# Shaping a minibinder against an acyl carrier protein

How do you grip a small, helical surface on which greasy side chains lie right beside charges of both signs? A binder has to cover leucine, valine and methionine while accommodating the arginines, lysine and carboxylates around them. That is the problem posed by this acyl carrier protein from Aquimarina. Every structure and every verdict on binding here comes from computation, not experiment.

The target sequence: MENLLDEIAEIIAPIAECDIADVTPDVNLPNTLGVDSLRGLEIMVMIERKFKVKLSEERLQEMTTPKRIANMITEQL

The starting minibinder, 74 residues long: SRRAERRERILALLRRVLEYIEGNNPDLEREIEAALASGDLSEEEYERLERKLRRFFNEHPIFIRRDEALKAQQ

Predicted complex (target, then binder):
């Protein structure tokens, strides 16, 4: 889990244009980091490619924190 | 390189957007398909396409921001 969260933060920080230290496990991506729908889809795409998973569009609405993303990835492994 | 990485992110995003719009916006779909076939967009071409993508997602929002959720309650 901890290594997975680090990998997710490495994906999120450049897309959200924020400091990687700000990408904490519980940070709210749309409300705190300002991730809009296009950037959220970009994050999802990079997650799918890195971890070789497929996430549905409905799961995007649930991708509000890095911890939730990590849980989604773990569910498909 | 950073240019190559950015281009790969853009291309991957475009392929995923096609799955979202399938049949719902034929003009945008054709623009995305042309960009994917080219594989090399200028910055001006990408910025123009990005503006159209943001307009599309204003109509089909994926994330609900706090301000938008508050408006929906009113």
């Amino acid at each position: 889990m901890e290594n997975l969260l680090d990998e997710i933060a490495e994906i999120i920080a450049p897309i959200a244009e924020c400091d990687i230290a700000d990408v904490t496990p519980d940070v709210n991506l749309p409300n705190t980091l300002g991730v809009d729908s296009l950037r959220g889809l970009e994050i999802m795409v990079m997650i799918e490619r890195k971890f070789k998973v497929k996430l549905s569009e409905e799961r995007l609405q649930e991708m509000t924190t890095p911890k939730r993303i990590a849980n989604m990835i773990t569910e498909q492994l | 390189s950073r240019r190559a990485e950015r281009r790969e992110r853009i291309l991957a995003l475009l392929r995923r957007v096609l799955e979202y719009i399938e049949g719902n916006n034929p003009d945008l779909e054709r623009e995305i398909e042309a960009a994917l076939a080219s594989g090399d967009l200028s910055e001006e071409e990408y910025e123009r396409l990005e503006r159209k993508l943001r307009r599309f997602f204003n109509e089909h929002p994926i994330f609900i921001r706090r301000d938008e959720a508050l408006k929906a309650q009113q």

The binder meets the target mainly with its first helix, its third helix and the loop that follows. All substitutions are in the binder, and each variant is built on the running best and compared with it.

## Glu8 to Ser and Arg65 to Pro

We begin with Glu8 to Ser and Arg65 to Pro. Glu8, in the first helix, forms a salt bridge with the target's Arg49, while Arg65, in the fourth, rests against target Gly34.

The modelled interface holds level, so we keep the starting design. Ser8 only grazes Arg49, and Pro65 lies against target Pro30. Neither original contact seems essential, although a loss at one position could mask a gain at the other.

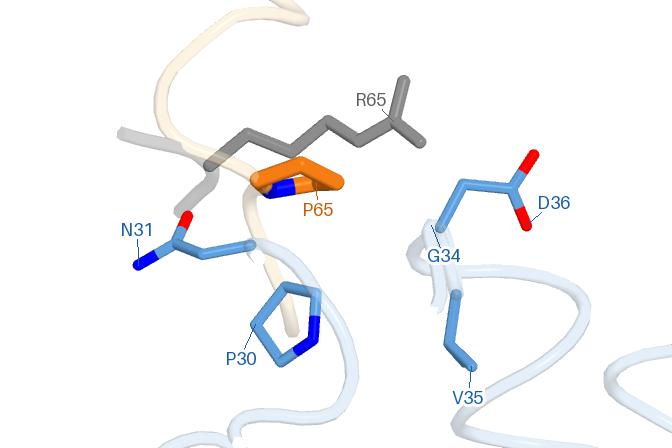
Arg65 to Pro near target Pro30, Gly34 and Asp36, with the old side chain gray, the new one orange and target residues blue. In every panel, a dashed line is a polar contact in that particular model; only those that persist from model to model count as bonds in the text.

## Phe63 to Leu and Arg66 to Glu

Phe63, in the loop, spreads across target Pro30, Val35, Asp36, Gly40, Leu60 and Met63, and its backbone hydrogen-bonds to Ser37. It becomes Leu, while Arg66, which has no lasting target contact, becomes Glu.

In silico, this variant matches the running best, and it is set aside. Leu63 keeps Pro30, Val35, Met63 and the backbone bond, and Glu66 finds no partner. A smaller hydrophobic side chain apparently suffices at 63.

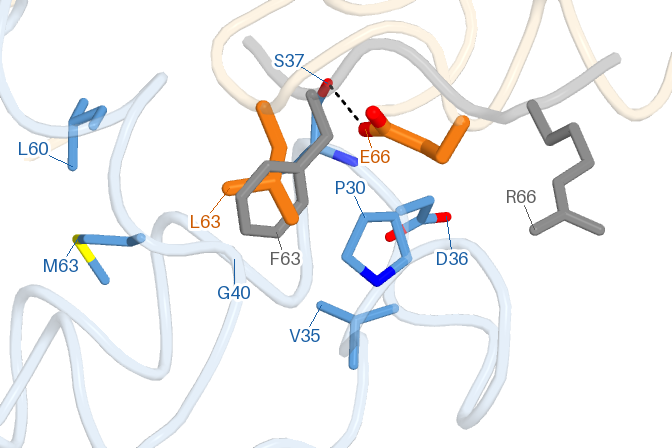
Phe63 to Leu and Arg66 to Glu, with target Pro30, Val35, Ser37 and Met63 among the residues drawn.

## Leu13 to Arg and Arg66 to Ala

Leu13, in the first helix, nestles against target Leu38, Leu41 and Glu42. We change it to Arg, and the uninvolved Arg66 to Ala.

The variant underperforms badly in silico and is dropped. No reliable bound arrangement emerges, so there are no new contacts to inspect. The substitutions are not separated, but Arg13 is the likelier cause: burying a charge beside leucines is costly, even with a glutamate nearby.

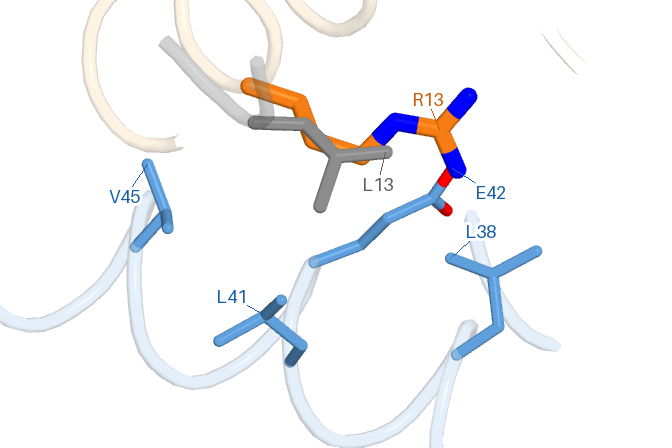
Leu13 to Arg beside target Leu38, Leu41, Glu42 and Val45.

## Val17 to Phe and Ile64 to Asn

Val17, one turn further along the helix, just brushes target Leu41, and Ile64, in the loop, has no steady partner on the target. They become Phe and Asn, respectively.

The modelled interface improves, and both substitutions enter the running best. Phe17 now sits against Leu41, Asn64 stays clear of the target, and the binder's Glu50 gains contact with target Leu38. The larger ring plausibly fills space that valine leaves open, though we cannot assign the gain to either substitution alone.

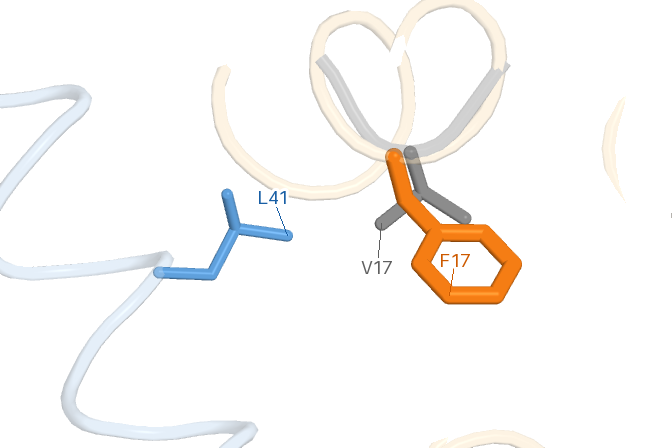
Val17 to Phe next to target Leu41.

## Glu19 to Tyr and Phe57 to Ser

Glu19, in the first helix, pairs with target Lys54. Phe57, in the third, covers target Ser37, Leu38 and Leu41. Here Glu19 goes to Tyr and Phe57 to Ser.

This pair underperforms in silico, and neither is kept. Tyr19 makes no lasting contact, Ser57 scarcely reaches Ser37 and Leu38, and the binder's Ile62 loses its backbone hydrogen bond to Ser37. Giving up the salt bridge, uncovering the leucines, or both could be responsible.

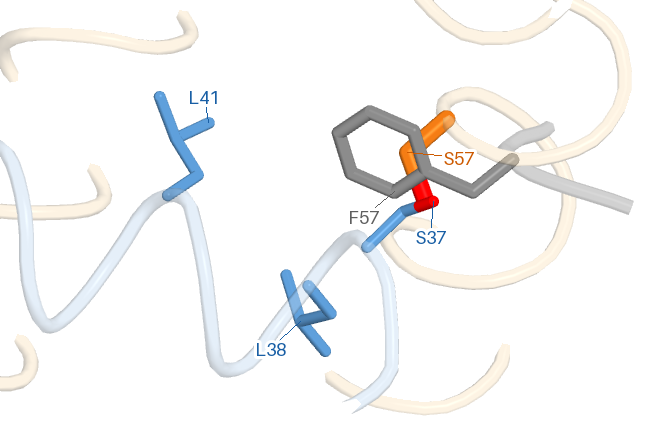
Phe57 to Ser by target Ser37, Leu38 and Leu41.

## Phe57 to His

Now Phe57 alone changes, to His, at the same spot over target Ser37, Leu38 and Leu41.

The modelled interface deteriorates, so phenylalanine stays. His57 touches and hydrogen-bonds to Ser37, but it leaves both leucines, and the binder shifts on the target. Together with the serine variant, this suggests that the position needs nonpolar bulk, for which a new hydrogen bond is a poor exchange.

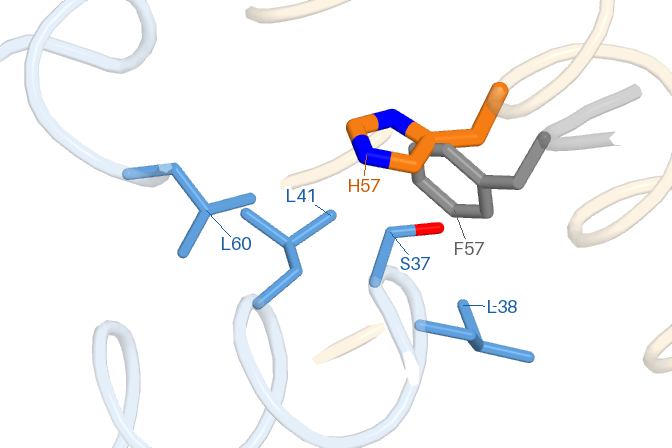
Phe57 to His among target Ser37, Leu38, Leu41 and Leu60.

## Ile62 to Pro

Ile62, in the loop, touches target Ser37 and Leu60 and makes that backbone hydrogen bond to Ser37. We replace it with Pro.

The variant outperforms the running best in silico and takes its place. Pro62 lies against target Glu57 and Leu60. The binder's Arg16 also settles against Glu57 while leaving Met44, Phe17 reaches Leu38, and Phe63 lets go of Pro30 and Val35.

Notice that the gain comes despite the loss of Ile62's hydrogen bond. Proline restricts the backbone, so it may hold the loop in a shape that seats the rest of the binder better.

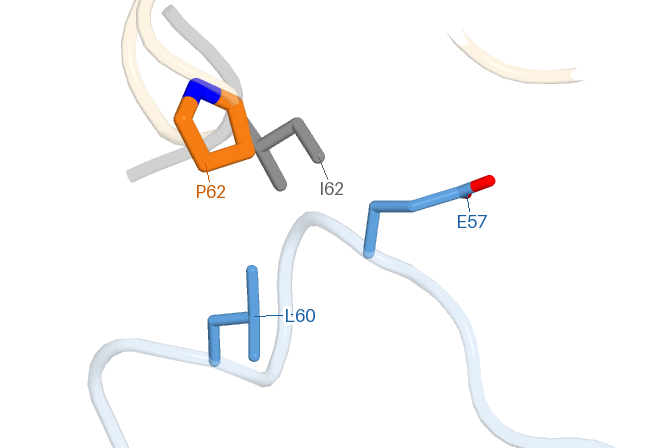
Ile62 to Pro near target Glu57 and Leu60, with the old binder laid onto the new pose.

## Leu53 to Met

Leu53, in the third helix, leans on target Leu38. The substitution is to Met.

With this change the modelled interface improves, and Met53 is carried forward. Its partner is still Leu38, so the contacts do not explain the gain. Perhaps the flexible, unbranched side chain fits around that leucine more closely.

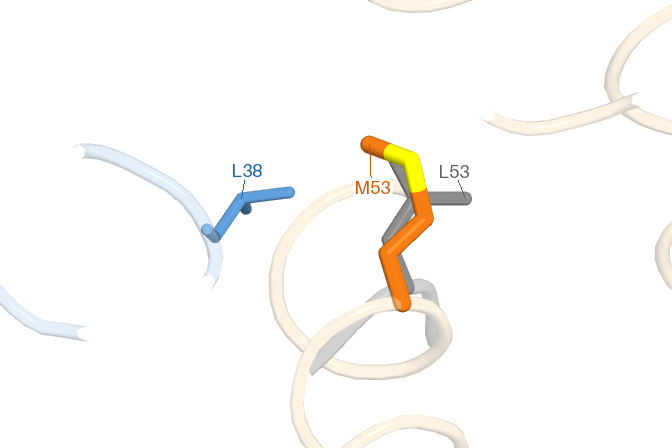
Leu53 to Met beside target Leu38.

## Glu47 to Arg

Glu47 is also in the third helix, but has no persistent target contact. Changing it to Arg reverses its charge.

We see a tie in silico and retain Glu47. The arginine finds no partner either, which probably explains why the sign matters so little.

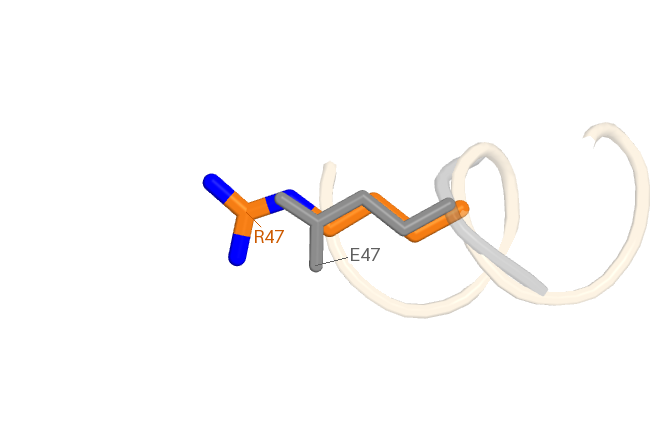
Glu47 to Arg, with no target residue close enough to be drawn.

## Arg7 to Lys

Arg7, early in the first helix, does not engage the target. It becomes Lys.

The modelled interface is essentially unchanged, and the running best stands. Lys7 preserves the charge and likewise stays out of the interface.

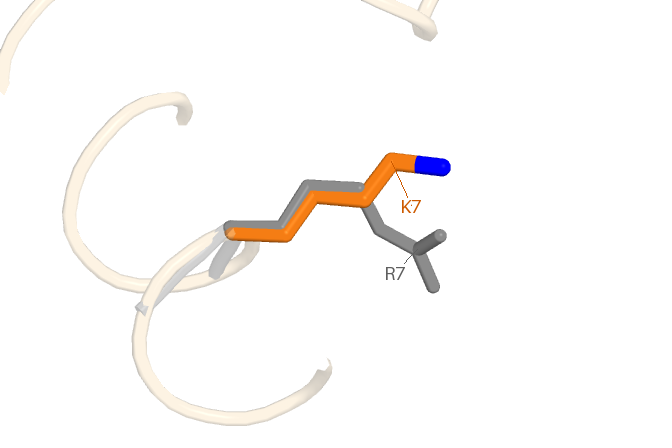
Arg7 to Lys, with no target residue within drawing range.

## Asp67 to Ala

Next comes Asp67 to Ala, in the fourth helix, where the aspartate has no stable contact with the target.

The variant runs even in silico and is not adopted. Ala67 makes no contact either, and although alanine generally favors helices, any such benefit does not show here.

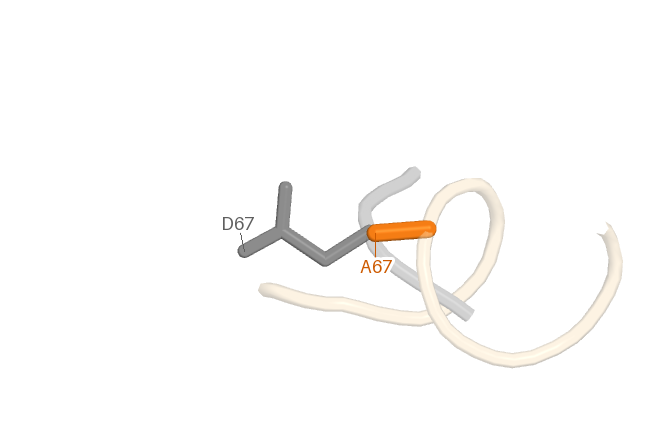
Asp67 to Ala, with no target residue near enough to show.

## Asn24 to His

Asn24 sits in the loop after the first helix, without a regular partner on the target. We change it to His.

The modelled interface neither improves nor deteriorates appreciably, so Asn24 remains. His24 also makes no lasting contact, consistent with a position outside the binding surface.

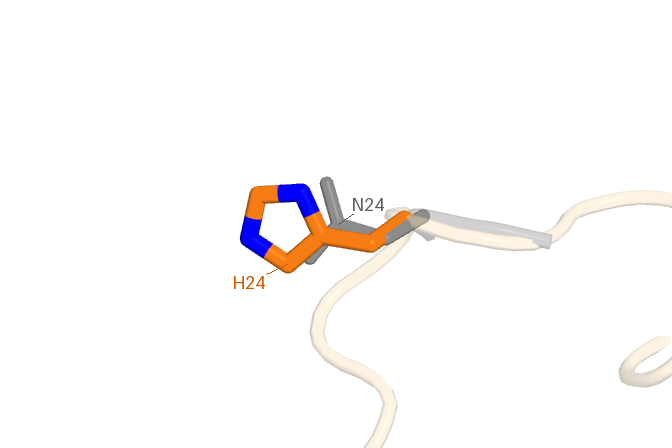
Asn24 to His, with no target residue close enough to appear.

## Ala12 to Trp and Met53 to Leu

Ala12, in the first helix, lies against target Arg49, and Met53 against target Leu38. Ala12 becomes Trp, and Met53 returns to Leu.

The variant underperforms by a wide margin in silico, yields no dependable pose and is discarded. Because the same design with Ala12 and Leu53 docks, the loss of the pose points to tryptophan. Its large, rigid ring probably cannot fit against the target helix bearing Val45, Met46 and Arg49.

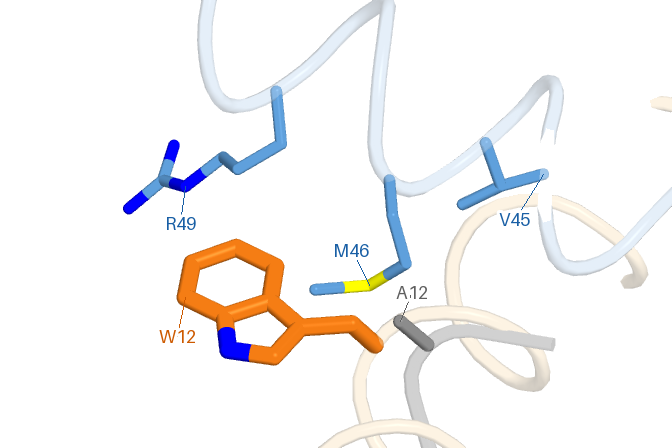
Ala12 to Trp facing target Val45, Met46 and Arg49.

## Arg16 to Leu and Tyr46 to Asp

Arg16, in the first helix, lies along target Leu41, Val45 and Glu57. It forms salt bridges with Glu48 and Glu57 and hydrogen-bonds to the backbone of Leu55, though it also comes near the like charge of Lys54. Tyr46, in the third helix, hydrogen-bonds to target Arg39. We change Arg16 to Leu and Tyr46 to Asp.

The modelled interface deteriorates sharply, leaving no trustworthy pose, and the running best is retained. Leucine could mimic arginine's nonpolar stem but none of its polar interactions. That is a likely explanation, although Asp46 may contribute too.

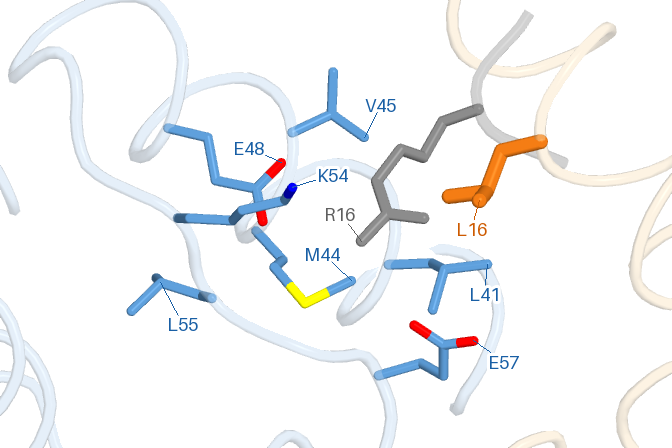
Arg16 to Leu amid target Leu41, Val45, Glu48, Leu55 and Glu57.

## Glu8 to Arg and Met53 to His

In the running best, Glu8 only skims target Arg49, while Met53 rests on target Leu38. They become Arg and His, respectively.

This variant heavily underperforms in silico and is not kept. The binder adopts a different pose, with Arg8 forming a salt bridge to target Glu57 and His53 just grazing target Glu42. The polar histidine may cover Leu38 poorly, or the new charge may favor another arrangement; we cannot separate the two.

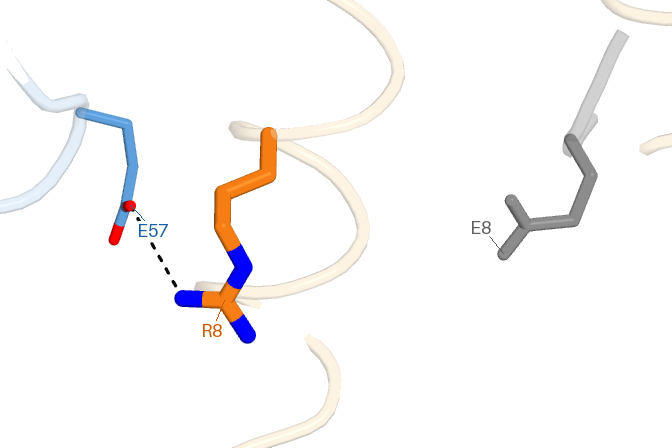
Glu8 to Arg near target Glu57, with the old binder laid onto the new pose.

## Ala12 to Gln and Pro62 to Tyr

Ala12, against target Arg49, goes to Gln. Pro62, against target Glu57 and Leu60, goes to Tyr.

The modelled interface deteriorates, and both substitutions are left behind. Gln12 touches Met46 as well as Arg49. Tyr62 keeps Glu57 but trades Leu60 for Gln61, while the binder's Phe17 loses Leu38 and Phe63 loses Gln61. Crowding at 12 or a looser loop at 62 could each unseat the nonpolar packing.

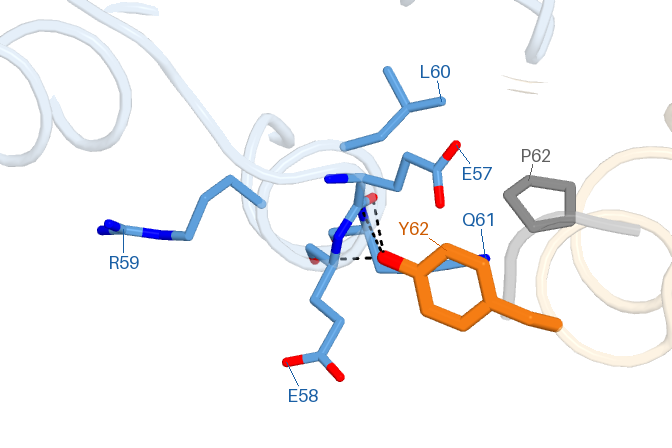
Pro62 to Tyr near target Glu57, Leu60 and Gln61, with the old binder laid onto the new pose.

## The final design

The best design overall carries Val17 to Phe, Leu53 to Met, Ile62 to Pro and Ile64 to Asn. It far outperforms the start in silico, and its interface is predicted with confidence.

Its sequence: SRRAERRERILALLRRFLEYIEGNNPDLEREIEAALASGDLSEEEYERLERKMRRFFNEHPPFNRRDEALKAQQ

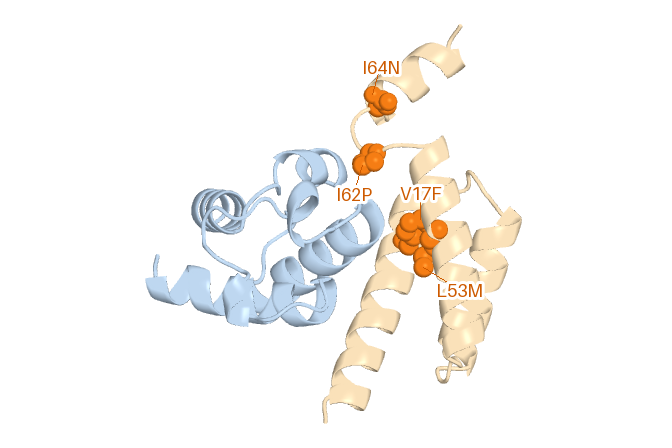
The whole final complex, with the target pale blue, the binder pale orange and side chains that differ from the start as orange spheres.

## What this target wants from a binder

The predictions favor a nonpolar cover over target Leu38 and Leu41, supplied by the binder's Leu13, Phe17, Met53 and Phe57. They also favor a small residue at binder position 12, opposite target Arg49, and proline at 62, against target Glu57 and Leu60.

Around that core, the favored model matches charges. The binder's Arg16 reaches target Glu48 and Glu57 and the Leu55 backbone. Binder Arg9, Glu19, Glu50 and Arg54 pair with target Glu42, Lys54, Arg39 and Asp36, respectively, though none of these pairs is tested alone.

The predictions argue against tryptophan at binder position 12 and polar side chains at 57. Paired substitutions also suggest avoiding charge at 13, histidine at 53 and the loss of arginine at 16. The changes tried at 7, 24, 47 and 67, outside the interface, offer no computed gain.